# Designing a minibinder against lysin

The starting design is a helical minibinder of 82 residues that meets its target, a lysin, mainly through helices 2, 3 and 4.

Target sequence: MRNITKVVVHCSATPPDMNIGADTIKRWHVDPPPKGNGWADIGYHWVIKRDGTLEKGRPEEKQGAHTSANGGNVDSIGVCMVGGVRREGNKLVTENNFTPEQWWTLKQVLQDLTRRYPKIVSIKGHRDYDKGKDCPSFNVTEWLKLEGCIDGRFWNG

Starting binder: RRMTLEELEEVLALLRKLADSPDPDFVMGEILDYLEENGDEESLEDVLGIFHIYFNGFPPWKVVLRAVIELFERRIEEARRQ

Predicted complex (target, then binder):
Amino acid sequence: MRNITKVVVHCSATPPDMNIGADTIKRWHVDPPPKGNGWADIGYHWVIKRDGTLEKGRPEEKQGAHTSANGGNVDSIGVCMVGGVRREGNKLVTENNFTPEQWWTLKQVLQDLTRRYPKIVSIKGHRDYDKGKDCPSFNVTEWLKLEGCIDGRFWNG
Amino acid sequence: RRMTLEELEEVLALLRKLADSPDPDFVMGEILDYLEENGDEESLEDVLGIFHIYFNGFPPWKVVLRAVIELFERRIEEARRQ
Repeated sequence: MRNITKVVVHCSATPPDMNIGADTIKRWHVDPPPKGNGWADIGYHWVIKRDGTLEKGRPEEKQGAHTSANGGNVDSIGVCMVGGVRREGNKLVTENNFTPEQWWTLKQVLQDLTRRYPKIVSIKGHRDYDKGKDCPSFNVTEWLKLEGCIDGRFWNG
Repeated sequence: RRMTLEELEEVLALLRKLADSPDPDFVMGEILDYLEENGDEESLEDVLGIFHIYFNGFPPWKVVLRAVIELFERRIEEARRQ
């Protein structure tokens, strides 16, 4: 059993009308180039679809492949919310566009993870590990503050 | 439905025209506009998958654009063999 101390939140960087799940993301990560990235498995441990459905990715026992920078894969669980971009004219831009169902499921997943892994002291976004990235297209730390969470204390019942 | 050879050649020409653009967000938007109007589900999903990798910061834009170009080059070659 891995000594999990972190959760890293991601988005799929897909438009809101594209309702994908873990199977599509797995193909993108596993298929050979150019269609995919040639990895052994999906990089995230959990995927939250637009309708709030929670799908399993890589087993939690395995190190993820979701945050290569600054130790983001080490001792962490990667959770991906489907969405996070929109069209603006003829450009793709990052946007916090997650559904109410997805926010509900994100909270449930994080509460479950912090209960199961009591050593979790950090829940952050991909952008907190890798400067220049906007994934997951919202400020996880600020969202946690709105949820009543502070440094190392999450949903203290 | 599948994209015709003509449609595949049009999107490849668009990609090559946009290859010199300094603005990846603009190029992505233009290609997605074309595919939503003229493409098929497979092409749109494959291109969005390549963009997913880019937004998550794995490769530089030049590598991403090359991957999209290669995708359509392969599909054109396959279509010409039929």

Binder helix 2 lies against target R87, N90, K91 and L92. Helix 3 runs past target M18, R27 and W28 toward S12, H29 and Y44, while helix 4 rests on the target loop carrying P34 and K35. All structures and changes in binding described here are computed, and none is confirmed by measurement.

## 1. H52->K

Binder H52, in helix 3, hydrogen-bonds to target H29 and the S12 backbone and packs against W28 and Y44. With H52->K, the binder is expected to bind less tightly, so the starting design remains the current lead. No reliable pose emerges, but a flexible, positive lysine may be a poor substitute for the ring.

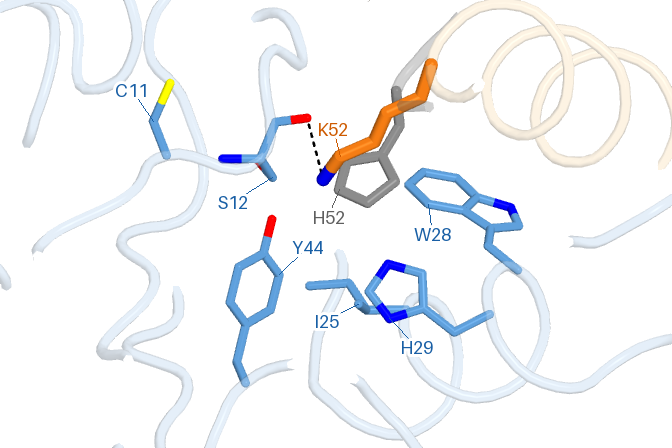
H52->K is shown with the old side chain gray, the new one orange, and target residues including W28, H29 and Y44 blue. Dashes in these pictures mark polar contacts in a single prediction; the description keeps to bonds found in a majority of the models.

## 2. L32->V and E42->Y

Binder L32 in helix 2 rests on target L92, and E42 in helix 3 grazes target K35. Under these swaps, predicted affinity moves downward, and neither is kept. The variant cannot be placed with confidence. Shorter reach at position 32 or lost charge at 42 could be responsible.

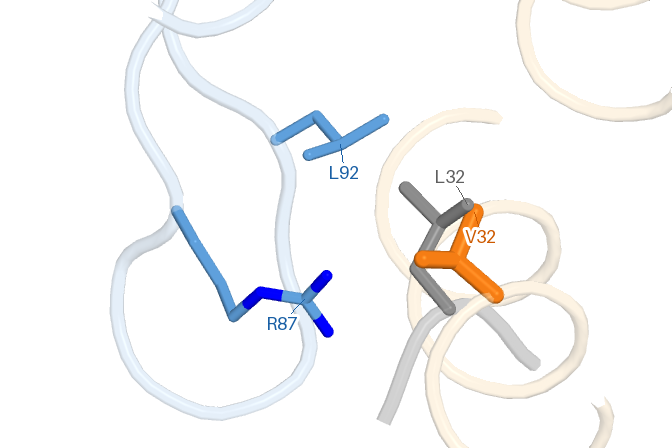
L32->V is shown beside target R87 and L92.

## 3. L48->A and V64->M

Binder L48 in helix 3 touches target M18, while V64 in helix 4 has no lasting target contact. According to the prediction, the pair makes the binder better at holding the target, and this variant becomes the current lead. A48 meets both M18 and W28 of the target, binder I53 gains target G36, and M64 stays unengaged. Alanine may let helix 3 settle closer, though neither swap is tested alone.

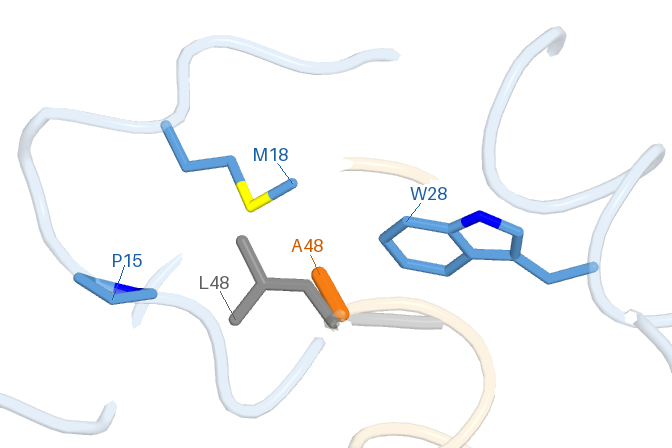
L48->A is shown with target P15, M18 and W28.

## 4. N56->G

Binder N56, in helix 3, only brushes target H10, Y44, H126, K133 and C135. With N56->G, the binder is expected to bind less tightly, and the swap is dropped. There is no dependable pose, but glycine may loosen the helix and leave this largely polar pocket empty.

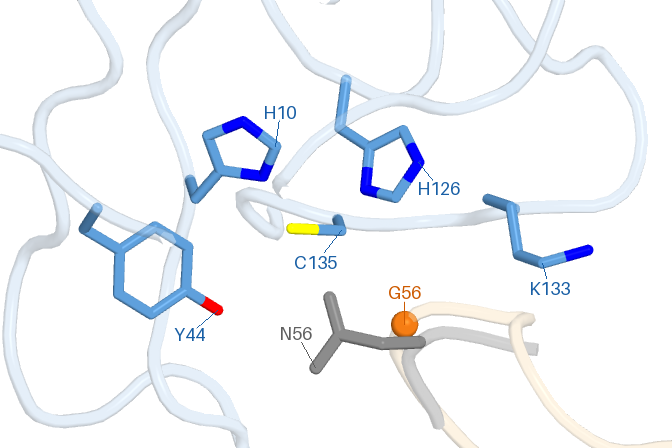
N56->G is shown among target H10, Y44, H126, K133 and C135.

## 5. D25->W, L32->N and G49->W

In binder helix 2, D25 touches target K91 and shares a backbone hydrogen bond with L92, while L32 contacts target R87 and L92. Binder G49 in helix 3 skims target W28. Under the three swaps, predicted affinity falls steeply, and the current lead stands. The pose is uncertain. Crowding at position 49 is plausible, as is disturbed packing along helix 2.

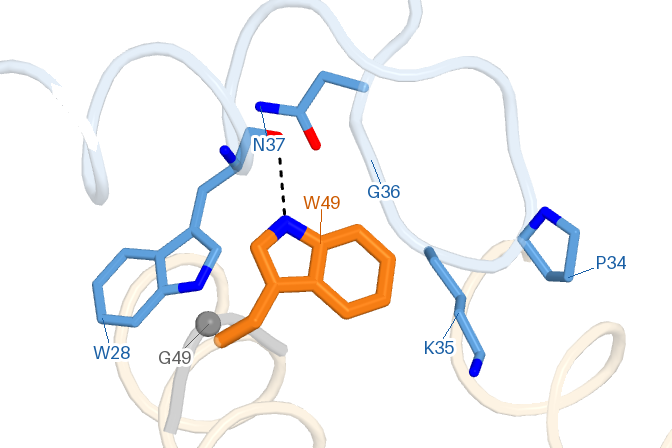
G49->W is shown near target W28, K35 and G36.

## 6. N56->Q

Binder N56 sits at the edge of contact with the target pocket around H10, Y44 and H126. According to the prediction, N56->Q improves the binder's hold, and it joins the current lead. Q56 hydrogen-bonds to target Y44 and the C11 backbone, although binder I53 loses target G36. The extra methylene probably brings the amide within bonding distance.

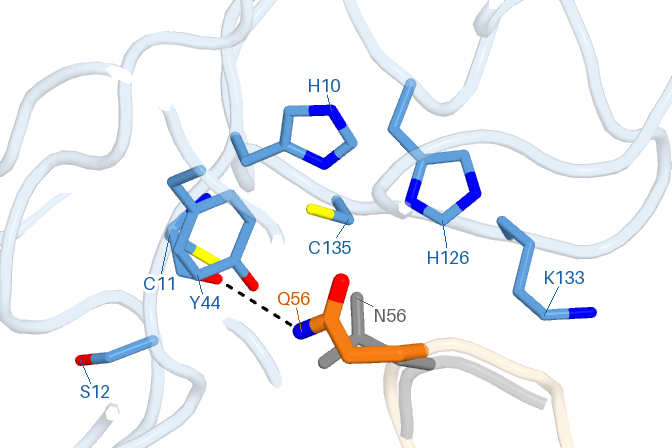
N56->Q is shown with target H10, C11, Y44 and H126.

## 7. H52->E

Binder H52 still bonds to target H29 and the S12 backbone, with its ring against W28 and Y44. With H52->E, the binder is expected to bind far less tightly, so the current lead keeps histidine. No trustworthy pose is available. Burying a charge without well-placed partners may be costly in this design.

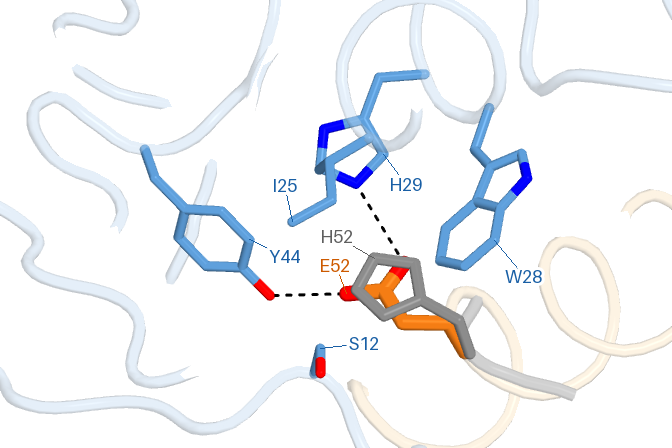
H52->E is shown among target S12, W28, H29 and Y44.

## 8. V27->D

Binder V27, in helix 2, makes no persistent contact with the target. Under V27->D, predicted affinity hardly moves, and the swap is not adopted. D27 is likewise unengaged. Binder E30 and F51 gain contacts while D23, M28 and F55 lose some, and these shifts may cancel.

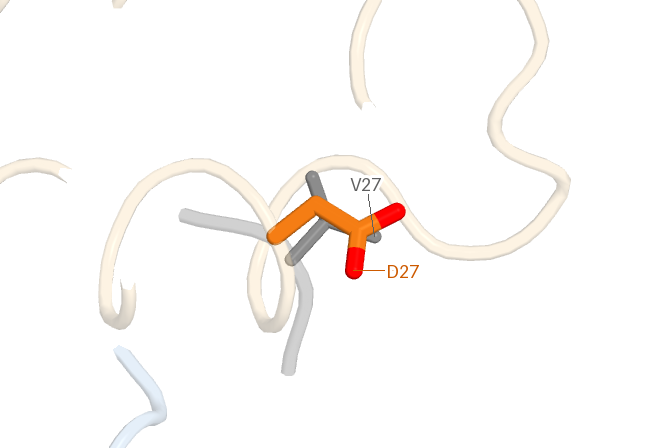
V27->D is shown with no target residue close enough to draw.

## 9. V68->Y

Binder V68, in helix 4, has no regular partner on the target. According to the prediction, V68->Y makes the binder better at holding the target, and this variant becomes the current lead. Y68 packs against target P34, suggesting a gain from laying an aromatic ring on proline. Among other shifts, binder E42 forms a salt bridge with target K35, and binder Q56 loses its bond to target Y44.

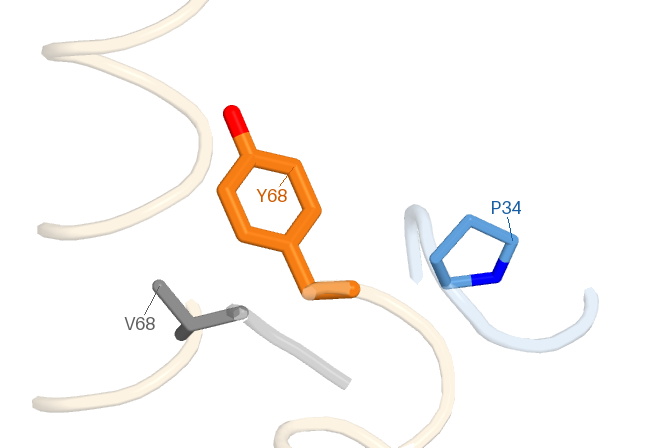
V68->Y is shown beside target P34, with the old binder laid onto the new pose.

## 10. P60->G

Binder P60, at the start of helix 4, lightly touches target N37. With P60->G, the binder is expected to bind more tightly, and the swap is carried forward. G60 touches just as lightly, but binder V63 and M64 now reach target P33 and N37 respectively, while binder L71 leaves target P34. Removing the rigid proline may let the helix reseat.

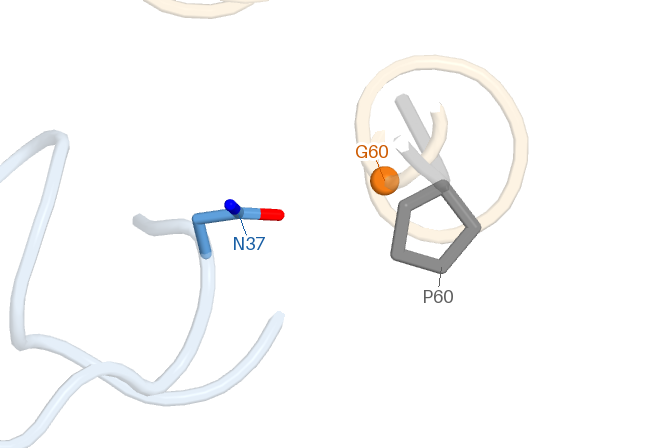
P60->G is shown next to target N37.

## 11. V27->D, L32->M and H52->E

Binder V27 lacks a steady partner, L32 leans on target L92, and H52 sits among target S12, W28, H29 and Y44. Under these swaps, predicted affinity moves upward, and all three enter the current lead.

D27 stays unengaged, M32 reaches target P15, and E52 hydrogen-bonds to target H29 and Y44. Binder Q56 also gains bonds to target H10 and Y44. On an earlier lead, V27->D alone is about neutral and H52->E alone is strongly unfavorable. Glutamate's value therefore seems to depend on its setting, perhaps on M32 or the intervening swaps in helix 4.

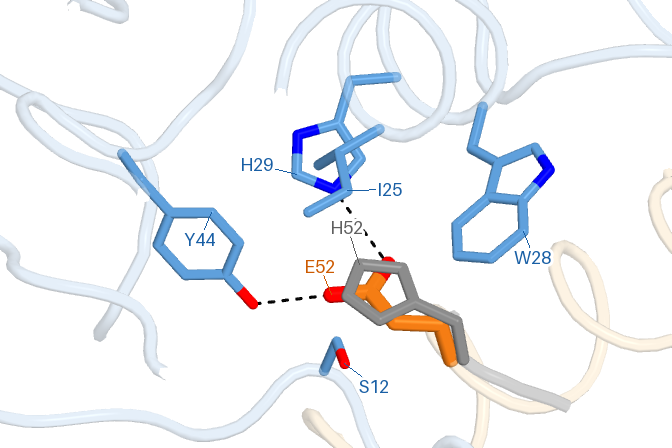
H52->E is shown with target S12, W28, H29 and Y44.

## 12. E36->N, E42->Q and D46->Y

All three binder acids form salt bridges: E36 with target R87, E42 with target K35, and D46 with target R27 and K35. E36 also lies near the like-charged target D17. According to the prediction, the swaps weaken the binder's hold, and they are discarded. N36 packs against target R87 and Y46 against target P34 and K35, while Q42 disengages. Packing apparently fails to replace the lost charge pairs.

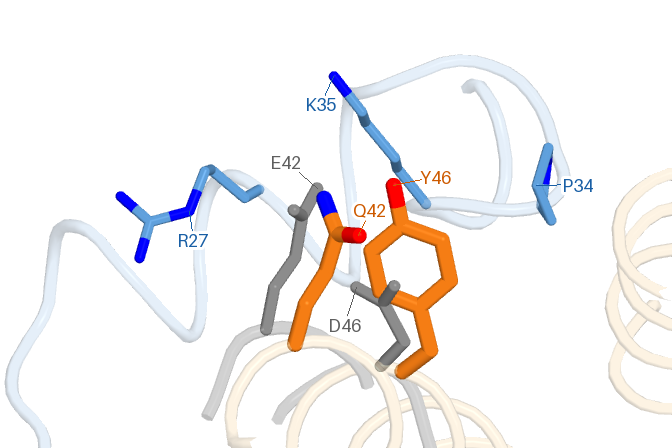
D46->Y and E42->Q are shown near target R27, P34 and K35.

## 13. E52->H, M64->R and Y68->L

Binder E52 bonds to target H29 and Y44, M64 lies on target G36 and N37, and Y68 covers target P34. With these swaps, the binder is expected to bind less tightly, and the current lead is unchanged. H52 recovers its earlier contacts, L68 still meets P34, and R64 hydrogen-bonds to target N37 and the backbone of W28, P34 and K35. Helix 2 loses some packing, but the contacts do not clearly explain the result.

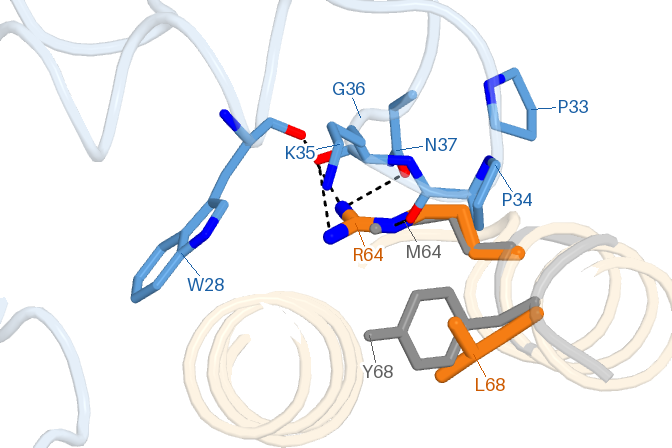
M64->R and Y68->L are shown with target W28 and the loop from P33 to N37.

## 14. E52->Y, G57->A and A67->M

Binder E52 bonds to target H29 and Y44, loop residue G57 grazes target K133, and A67 in helix 4 touches target P33 and P34. Under these swaps, predicted affinity drops sharply, and none is kept. Y52 retains both bonds, A57 packs against K133, and M67 keeps both prolines, but binder Q56 loses its bond to target H10. The added bulk may strain the fit, though no single swap can be blamed.

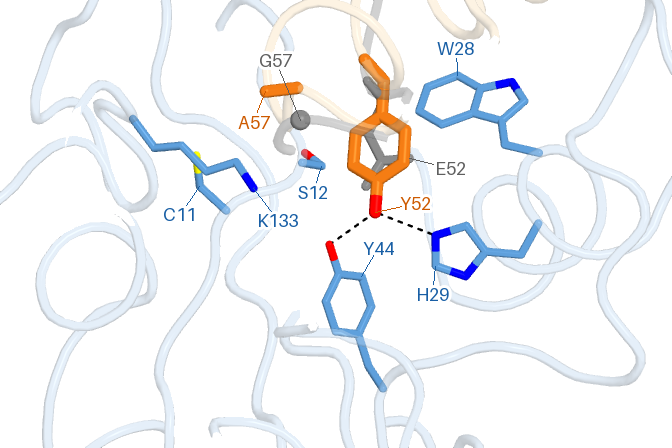
E52->Y and G57->A are shown among target W28, H29, Y44 and K133.

## 15. F58->D

Binder F58, in the loop after helix 3, rests against target W39 and H66. According to the prediction, F58->D leaves the binder about as good at holding the target, so the current lead keeps phenylalanine. D58 still touches W39 and hydrogen-bonds to target N37, which may offset losing H66.

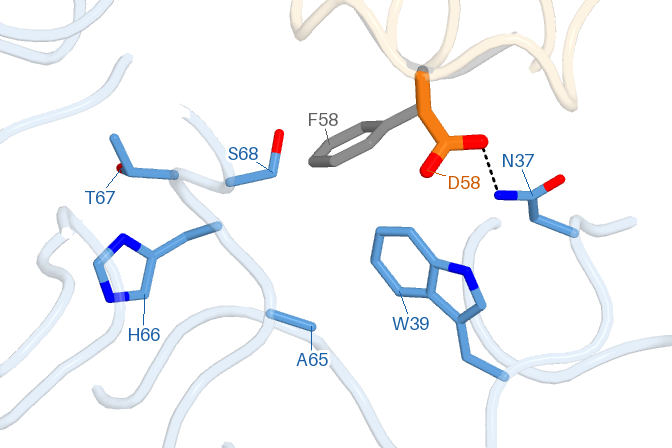
F58->D is shown beside target N37, W39 and H66.

## 16. D33->N

Binder D33, in helix 2, now makes only glancing contact with target R87 and N90. With D33->N, the binder is expected to bind about as tightly, and the swap is left out. N33 hydrogen-bonds to both residues and to the target G89 backbone. These bonds may merely replace bonds to water.

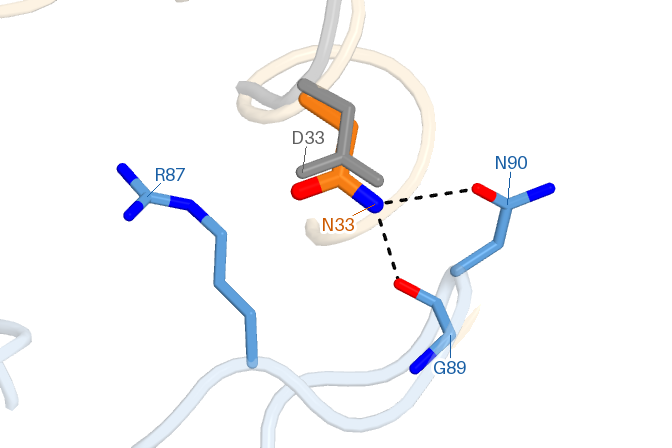
D33->N is shown with target R87, G89 and N90.

## 17. D25->V and Y68->V

Binder D25 contacts target K91 and the L92 backbone, while Y68 sits on target P34. Under this pair, predicted affinity moves downward, and the current lead stays. V68 still meets P34, but V25 loses the backbone bond and binder F26 slips off target N90. A looser helix 2, less cover for P34, or both could account for this.

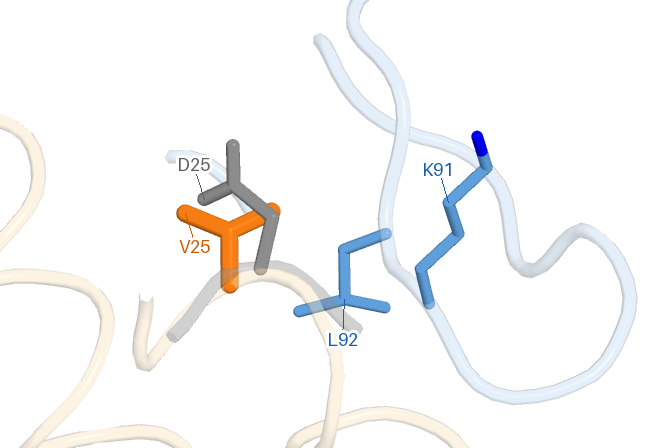
D25->V is shown next to target K91 and L92.

## 18. G49->M

Binder G49 makes only faint contact with target W28. According to the prediction, G49->M makes the binder much worse at holding the target, and it is rejected. M49 presses against target W28, K35 and G36, while binder E45 loses its backbone hydrogen bond to W28 and binder V63 leaves target P33. The side chain probably wedges the surfaces apart, which also fits the variant containing G49->W.

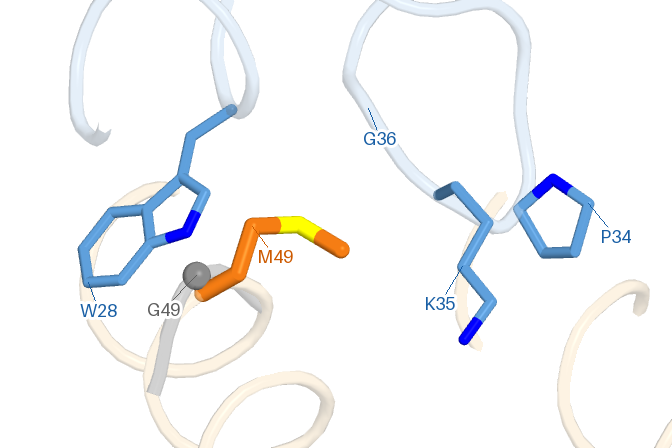
G49->M is shown among target W28, P34, K35 and G36.

## The final design

Variant 11 is the best overall, with far better predicted binding than the start. It carries V27->D, L32->M, L48->A, H52->E, N56->Q, P60->G, V64->M and V68->Y.

Final binder: RRMTLEELEEVLALLRKLADSPDPDFDMGEIMDYLEENGDEESLEDVAGIFEIYFQGFPGWKVMLRAYIELFERRIEEARRQ

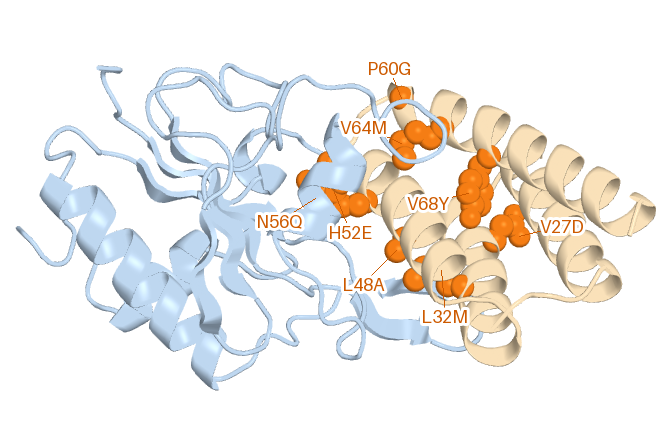
The final complex is shown with the target pale blue, the binder pale orange, and side chains that differ from the start as orange spheres.

## What this target wants

The predictions favor a binder helix 3 with small residues facing target W28: glycine at 49 and probably alanine at 48. Position 56 benefits from glutamine's reach toward target H10, C11 and Y44. Position 52 suits a hydrogen-bonding partner for target H29, either histidine or, in the final setting, glutamate.

On helix 4, the predictions favor glycine at 60 and tyrosine at 68, against target P34. With less certainty, since these positions change only in groups, they favor acids at 36, 42 and 46 facing the target's basic residues, aspartate at 25, and a long hydrophobic side chain at 32.

The predictions discourage bulk at 49, lysine at 52, glycine at 56, and enlarging 52, 57 and 67 together. Extra hydrogen bonds, as at 33 and 58, do not by themselves improve predicted binding.